Side-chain swaps in a minibinder against osmotically inducible protein C

A surface that mixes small apolar side chains with acidic ones poses a double problem: a binder has to cover the apolar parts while leaving the carboxylates with water or a polar partner. This site on bacterial osmotically inducible protein C is such a surface, formed by the start of a helix, a short stretch of strand and the adjoining loops. All structures and outcomes here were predicted by computation, and experiments might show something different.

Target sequence: MKTLYRTQAIAQAGRNGEVHTLDNSLQLALALPTALGGNGKGNNPEQLLAAGYAACFSNALIHVAQKLGAPITSAPVTASVELLALADGRFNFAITLDVALAAAQPEQMAQAEQLVRLAHQTCPFSNAIRGNVVTRLRLNDIELEEKQ

Starting binder: SEEEIEKKIEKYIKEVIKEIKEAAKNNEEDLEELMERVYKLMFKLYRKIKRLLRKNYPGYTEEQIIEKIKERFKKYRKRFKKAIEEIEKEFAEN

A model of the two together, with the target as the first chain:
């Protein structure tokens, strides 16, 4: 096991303050969204998860495509994050990854489907949540079934 | 019922070709949005055919199913190309 990168972030007041990386390259005011009774004048942990996962999965798609010998330069990903209240008082997420890929021929469509599945095995966010967070993959608005 | 399966596949393909042609005629989307919708339609068609073939040929491997789909698309390749070119022509004239 080899460490490739380290970063640190600090938050002090939960959803009523701010979060920043210790190098100050990322700084965000935090607030409850209006849907939960807040003023909506900040970001929230769910948005940070959605943004991070979308970026990470898009990169995984590009990385895997290059490894397969069919490189792509565009891999739009929308990560939808639902905050869930569990019956036992805990919280969790449900996540959907919507991938848009240009594929006009069946061989490209089969490859795009394989690409999304392999990206889901490669992406560290996917590996971190596997077996714990309900995650749905969609390619061009069609849900891909998870088998195994 | 292999003949029935083939007729369903042809019907699905023809329906999508018609939808692509209609999109070219009466569309308020820009070219990028329209092509994204076309890719979604084509992938939906692919998955619909794949699901139909998996249900009716449970002993076939994934690769065998994909080869059957490729054969059907080859028969309609010129029609797909022409339908997509009509979209590009419409935006080039505007």
């Amino acid at each position: 096991m080899k460490t490739l990168y380290r970063t640190q972030a600090i938050a002090q007041a939960g959803r009523n303050g701010e979060v920043h990386t210790l190098d100050n390259s990322l700084q965000l005011a935090l607030a409850l969204p209006t849907a939960l009774g807040g003023n909506g004048k900040g970001n929230n942990p769910e948005q940070l998860l959605a943004a991070g996962y979308a970026a990470c999965f898009s990169n995984a798609l590009i990385h895997v495509a290059q490894k397969l010998g069919a490189p792509i330069t565009s891999a739009p990903v929308t990560a939808s994050v639902e905050l869930l209240a569990l019956a036992d008082g805990r919280f969790n997420f449900a996540i959907t990854l919507d991938v848009a890929l240009a594929a006009a021929q069946p061989e490209q469509m089969a490859q795009a489907e394989q690409l999304v599945r392999l990206a889901h095995q490669t992406c560290p966010f996917s590996n971190a949540i596997r077996g714990n967070v309900v995650t749905r993959l969609r390619l061009n608005d069609i849900e891909l079934e998870e088998k195994q | 019922s292999e003949e029935e399966i083939e007729k369903k596949i042809e019907k699905y393909i023809k329906e999508v070709i018609k939808e692509i042609k209609e999109a070219a005629k009466n569309n308020e989307e820009d070219l990028e949005e329209l092509m994204e919708r076309v890719y979604k339609l084509m992938f939906k068609l692919y998955r619909k055919i794949k699901r139909l073939l998996r249900k009716n040929y449970p002993g076939y491997t994934e690769e065998q199913i994909i080869e059957k789909i490729k054969e059907r698309f080859k028969k309609y390749r010129k029609r797909f190309k022409k339908a997509i070119e009509e979209i590009e022509k419409e935006f080039a004239e505007n």

The binder met the site with its second and third helices. It was 94 residues long, so every residue numbered above 100 here belongs to the target. Each mutant was made from the running best, initially the starting binder, and compared with it.

The first mutant combined K40E and R47Y on helix 2. K40 had lain against target N140 and formed a salt bridge with D141, while R47 had paired with E113 and touched I142, close to the like-charged R117. The running best was predicted to remain the better binder. Y47 reached I142, L144 and E145, hydrogen bonding to the E145 backbone, but E40 set a negative charge beside D141. That repulsion and the lost salt bridges probably outweighed the gains.

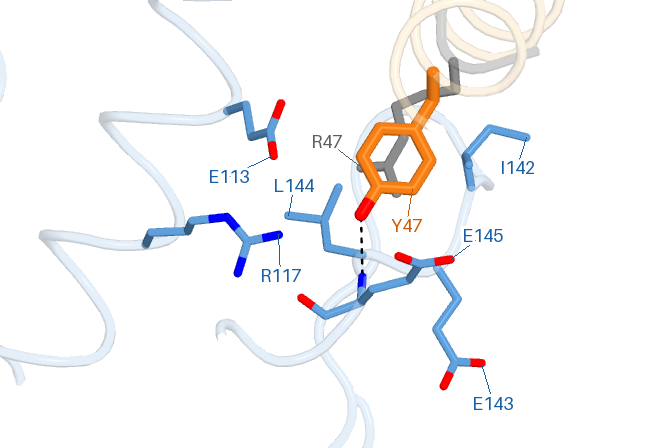
R47Y near target E113, I142, L144 and E145, with the old side chain gray, the new one orange and target residues blue. Dashes in these pictures mark polar contacts in a single prediction; some don't hold up in repeat predictions, and the text doesn't count them.

The next mutant carried F43H, R47Y and, on helix 3, I66V. F43 had nestled among target M109, L139, N140, I142 and L144, R47 had paired with E113, and I66 had touched A110. With these swaps, the modelled hold on the target loosened. No reliable bound arrangement emerged, so the new contacts were unknown. A polar histidine may have suited the largely apolar surroundings of position 43 poorly.

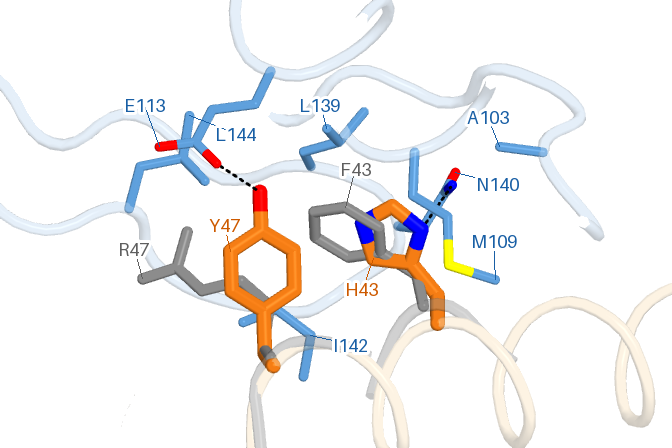
F43H and R47Y with target M109, E113, L139, I142 and L144.

K40Y, M42I and K44A came together on helix 2, where K40 had paired with target D141, M42 had touched A104 and M109, and K44 had leaned on I142. This mutant showed essentially unchanged predicted binding and was not kept. Y40 lay against D141 and I142, and I42 and A44 retained the earlier partners. Elsewhere, binder F43 reached E113, and binder R77 touched Q105 and paired with E107, perhaps offsetting the lost salt bridge.

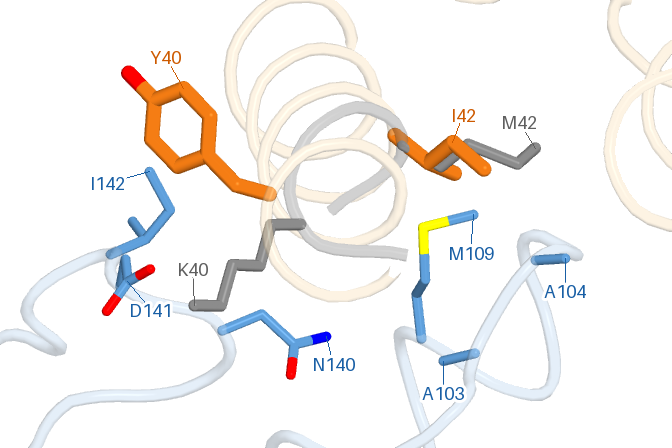
K40Y and M42I with target A104, M109, N140, D141 and I142.

R77K changed a helix 3 residue that had only grazed target Q105. The mutant was predicted to roughly match the running best, which stayed in place. K77 made no lasting contact with the target. Exchanging one positive side chain for another at the rim presumably altered little.

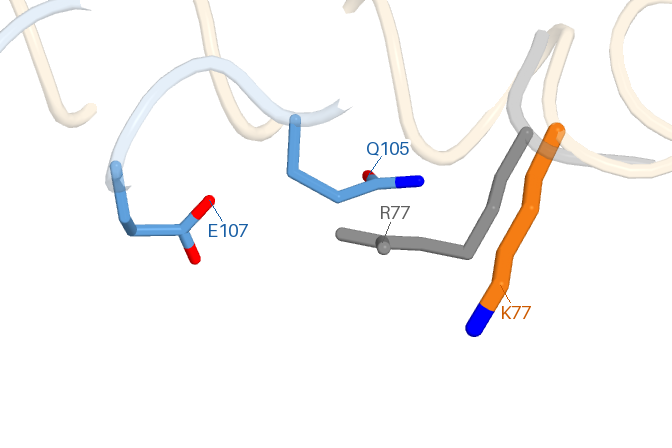
R77K with target Q105 and E107.

Another mutant combined F43Y, Y46H and R77Y. F43 had occupied the patch around target M109 and L139, Y46 on helix 2 had covered P106, M109 and A110, and R77 had brushed Q105. The computed hold loosened greatly, and the binder could not be placed with confidence. Added polarity at positions 43 and 46, both facing apolar groups, was a plausible cause, although the effects could not be separated.

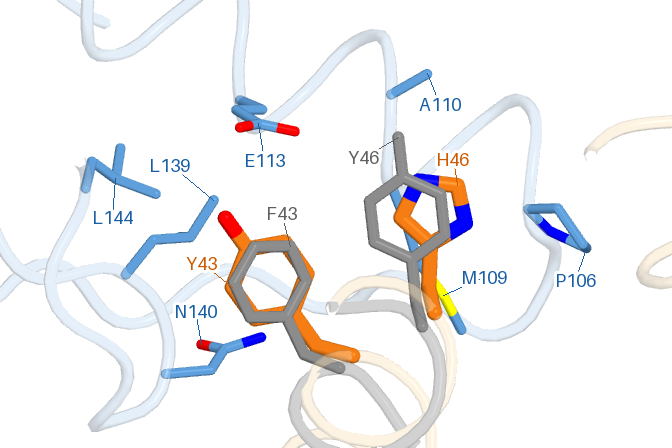
F43Y and Y46H laid onto the earlier design's pose, with target P106, M109, A110 and L139.

I66F, F73K and R77A all fell on helix 3. I66 had touched target A110, F73 had rested on P106, and R77 had skimmed Q105. The mutant showed sharply reduced predicted binding, with no dependable structure for the complex. Aromatic rings stack well on proline, so lysine at 73 may have removed useful packing, and phenylalanine at 66 may have crowded the target helix.

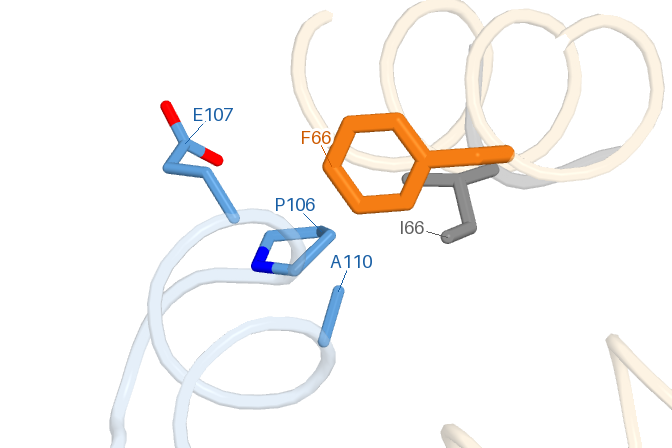
I66F superimposed on the earlier design's pose, with target P106, E107 and A110.

M42L altered the helix 2 methionine that had lain against target A104 and M109. The mutant was predicted to outperform the running best and took its place. L42 itself touched only A104, but binder F43 gained contact with E113 and binder Y46 formed a hydrogen bond to it. Leucine, less flexible than methionine and more at home in a helix than the isoleucine tried earlier, may have helped seat its neighbours.

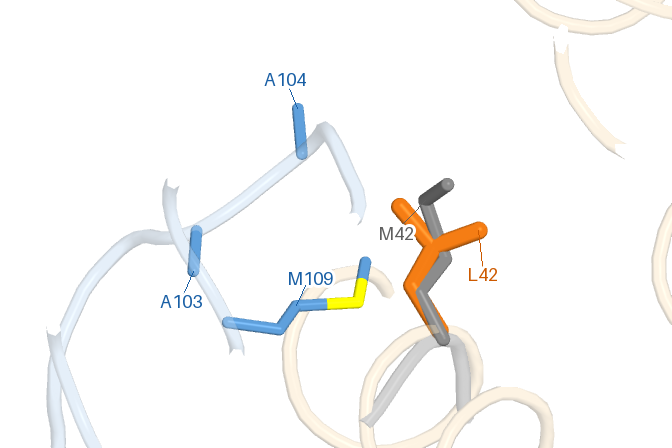
M42L with target A103, A104 and M109.

Y46N replaced the tyrosine that had covered target P106, M109 and A110 and bonded to E113. With this swap, the predicted hold loosened. N46 still met M109 and A110 but missed P106 and E113. Binder Y39 and K40 picked up contacts, yet L42 left A104, and the salt bridges from binder K40 to D141 and binder K50 to E113 disappeared. Asparagine was probably too short and polar to stand in for the ring.

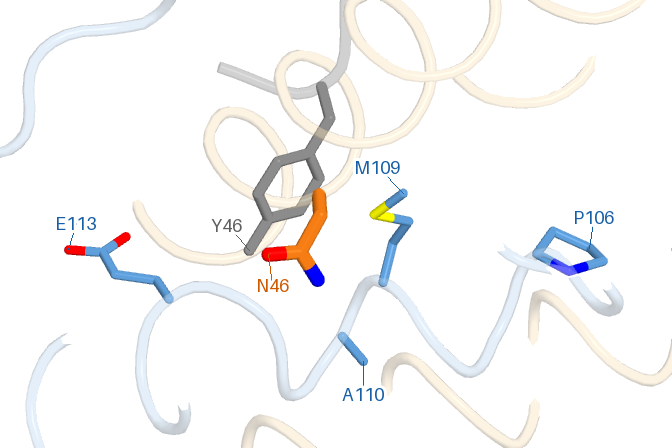
Y46N with target P106, M109, A110 and E113.

K44F, Y46F and R47Y were then combined on helix 2. K44 and R47 had touched target I142, R47 had paired with E113, and Y46 had bonded to E113 while covering the start of the target helix. This mutant showed much weaker computed binding, and its position on the target was uncertain. Removing two positive charges and a hydroxyl may have left the acidic part of the site short of partners.

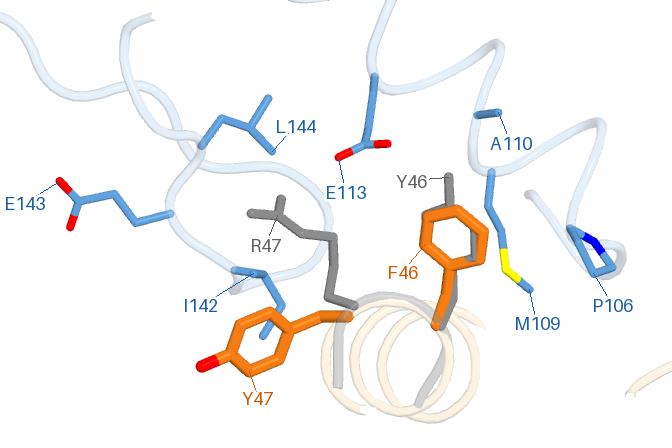
R47Y and Y46F laid onto the earlier design's pose, with target P106, M109, E113 and I142.

F43I was tried alone, at the residue that had contacted target M109, E113, L139, N140 and I142. The running best was predicted to be by far the better binder. No trustworthy placement was found for the mutant. Since isoleucine is also apolar, the position seemed to need the reach and flat shape of phenylalanine as well as its hydrophobicity.

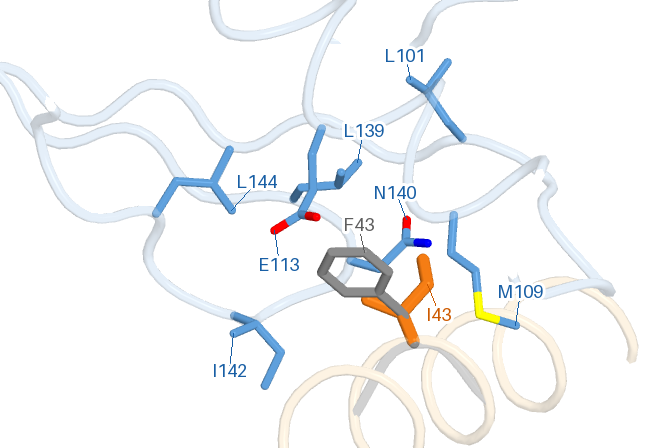
F43I superimposed on the earlier design's pose, with target M109, E113, L139, N140 and I142.

Y39H changed the helix 2 tyrosine that had rested on target loop residues A102 and A103. The modelled grip loosened. H39 touched A102 and A104, and binder F73 gained contact with M109. Alanines offer mostly methyl groups and backbone, which the smaller, more polar ring probably covered less well.

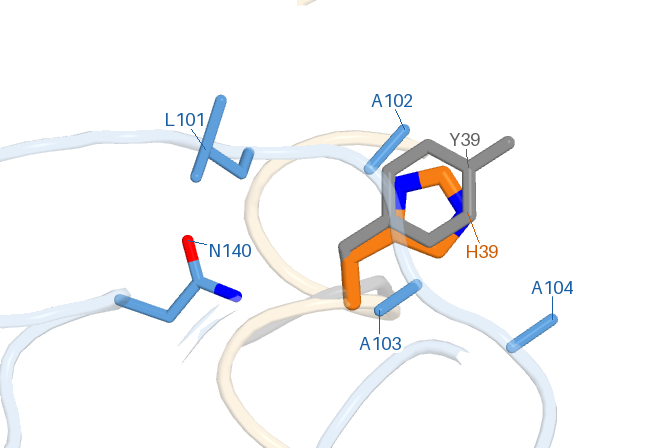
Y39H with target A102, A103 and A104.

D30N, in a binder loop, came with I66L and F73W on helix 3. D30 had made no regular target contact, I66 had touched A110, and F73 had lain on P106. The mutant showed improved predicted binding and became the running best. L66 reached P106 as well as A110, while W73 covered P106 and M109 and hydrogen bonded to the A104 backbone. N30 stayed out of the interface, and binder E62 no longer sat near the like-charged E113. Fuller enclosure of the proline and the indole's NH donor were plausible reasons, though no swap was tested alone.

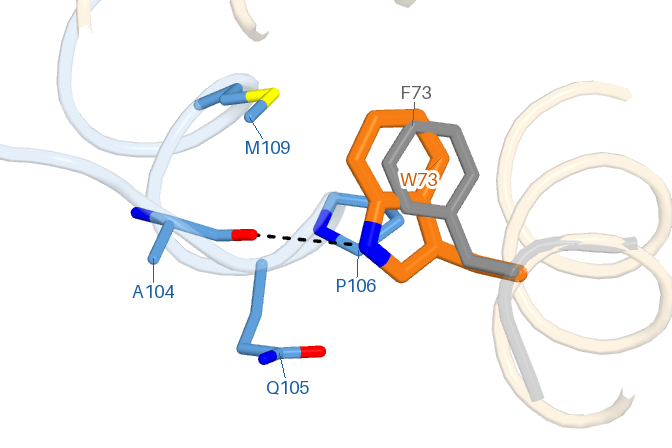
F73W with target A104, Q105, P106 and M109.

R47S on helix 2 was paired with F91H on helix 3. R47 had by then formed salt bridges with target E113 and E145 and touched I142, whereas F91 had no consistent target partner. The mutant was predicted to outperform the running best, and both swaps were carried forward. S47 only grazed I142, and H91 remained outside the interface. These contacts did not explain the gain.

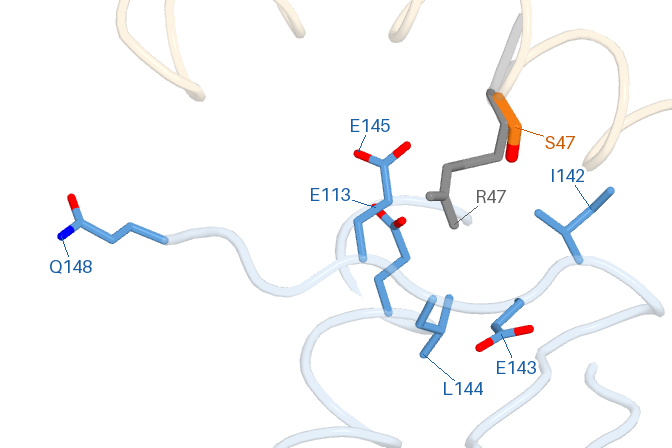
R47S with target E113, I142 and E145.

Y39I and Y46R replaced two helix 2 tyrosines, the first resting on target A102 and A103 and the second on P106 and M109. With them, the expected hold became far looser, and no clear binding geometry emerged. A shorter branched side chain and a charged one were probably poor substitutes for broad rings on these apolar surfaces.

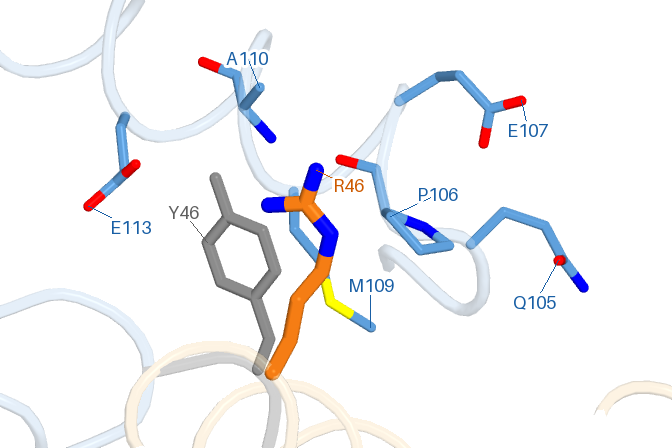
Y46R laid onto the earlier design's pose, with target P106, M109, A110 and E113.

Y39M and Y46N were joined by I69N on helix 3. Y39 had covered target A102 and A103, Y46 had met P106 and M109, and I69 had also touched P106. The mutant showed greatly reduced predicted binding and could not be positioned reliably. Y46N alone had already been unfavorable in an earlier design, and another polar amide beside the proline may have compounded the loss.

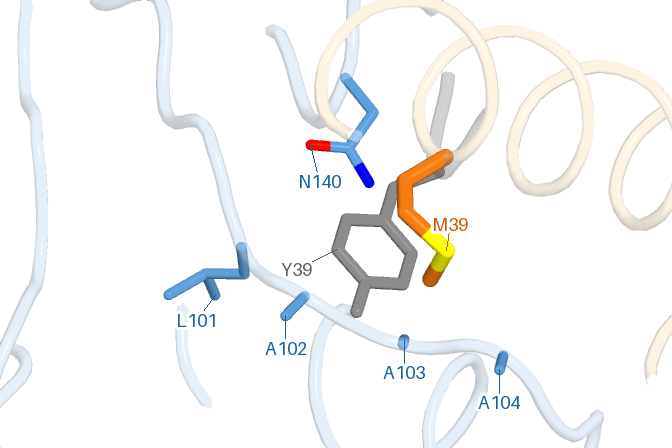
Y39M superimposed on the earlier design's pose, with target A102, A103 and A104.

L34F on helix 2 accompanied K70M and K78P on helix 3. Of the old residues, only K70 had steadily engaged the target, lying along P106 and pairing with E107. The running best was predicted to remain much the better binder. M70 kept P106 but lost E107, binder F43 lost L144, and F34 and P78 made no lasting target contact. The missing salt bridge may have mattered, and proline, which lacks a backbone NH, may have distorted helix 3.

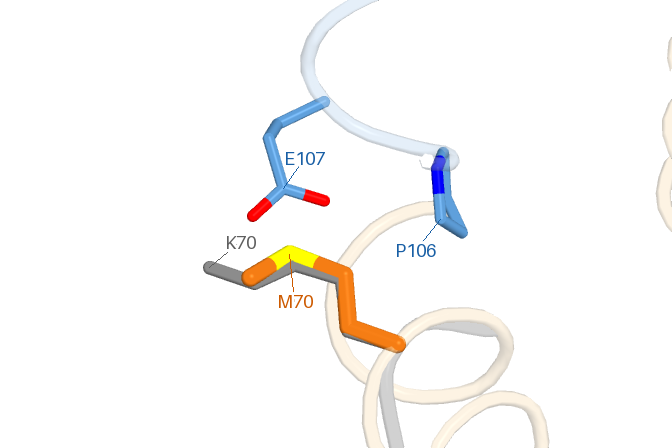
K70M with target P106 and E107.

The best design overall carried D30N, M42L, R47S, I66L, F73W and F91H. It was predicted to bind far better than the starting binder, with a confidently modelled interface.

Final binder: SEEEIEKKIEKYIKEVIKEIKEAAKNNEENLEELMERVYKLLFKLYSKIKRLLRKNYPGYTEEQILEKIKERWKKYRKRFKKAIEEIEKEHAEN

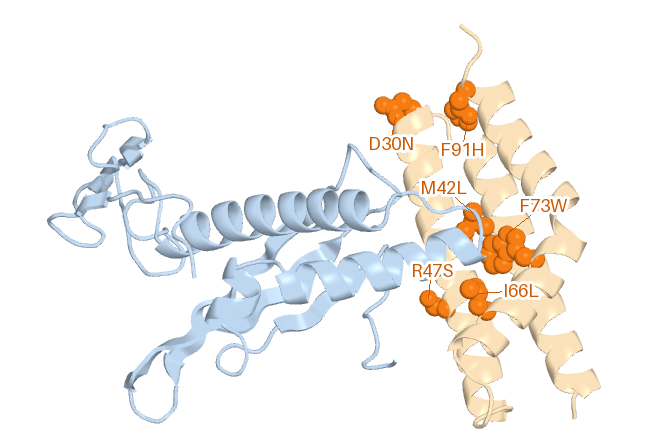
The whole final complex, with the target pale blue, the binder pale orange and side chains that differ from the start as orange spheres.

The predictions favored a binder with an aromatic and aliphatic centre. On helix 2, that meant phenylalanine at 43 against target M109, L139, I142 and L144, tyrosine at 39 over the alanine loop, tyrosine at 46 over P106 and M109, and leucine at 42 beside A104. Single swaps supported each of these choices. On helix 3, they favored surrounding target P106 with L66, I69 and W73, although that evidence came from combined swaps.

Around this centre, the favored design met the target's acids with positive side chains, pairing binder K40 with D141, K50 with E113, R54 with E145 and K70 with E107. Not every salt bridge appeared necessary, since position 47 ended as serine and one mutant lost the K40 pair with little predicted change. The predictions argued against smaller or more polar replacements for the central rings and, less directly, against an acid facing target D141, a run of aromatics in place of the positive residues near target I142, and proline within a binding helix.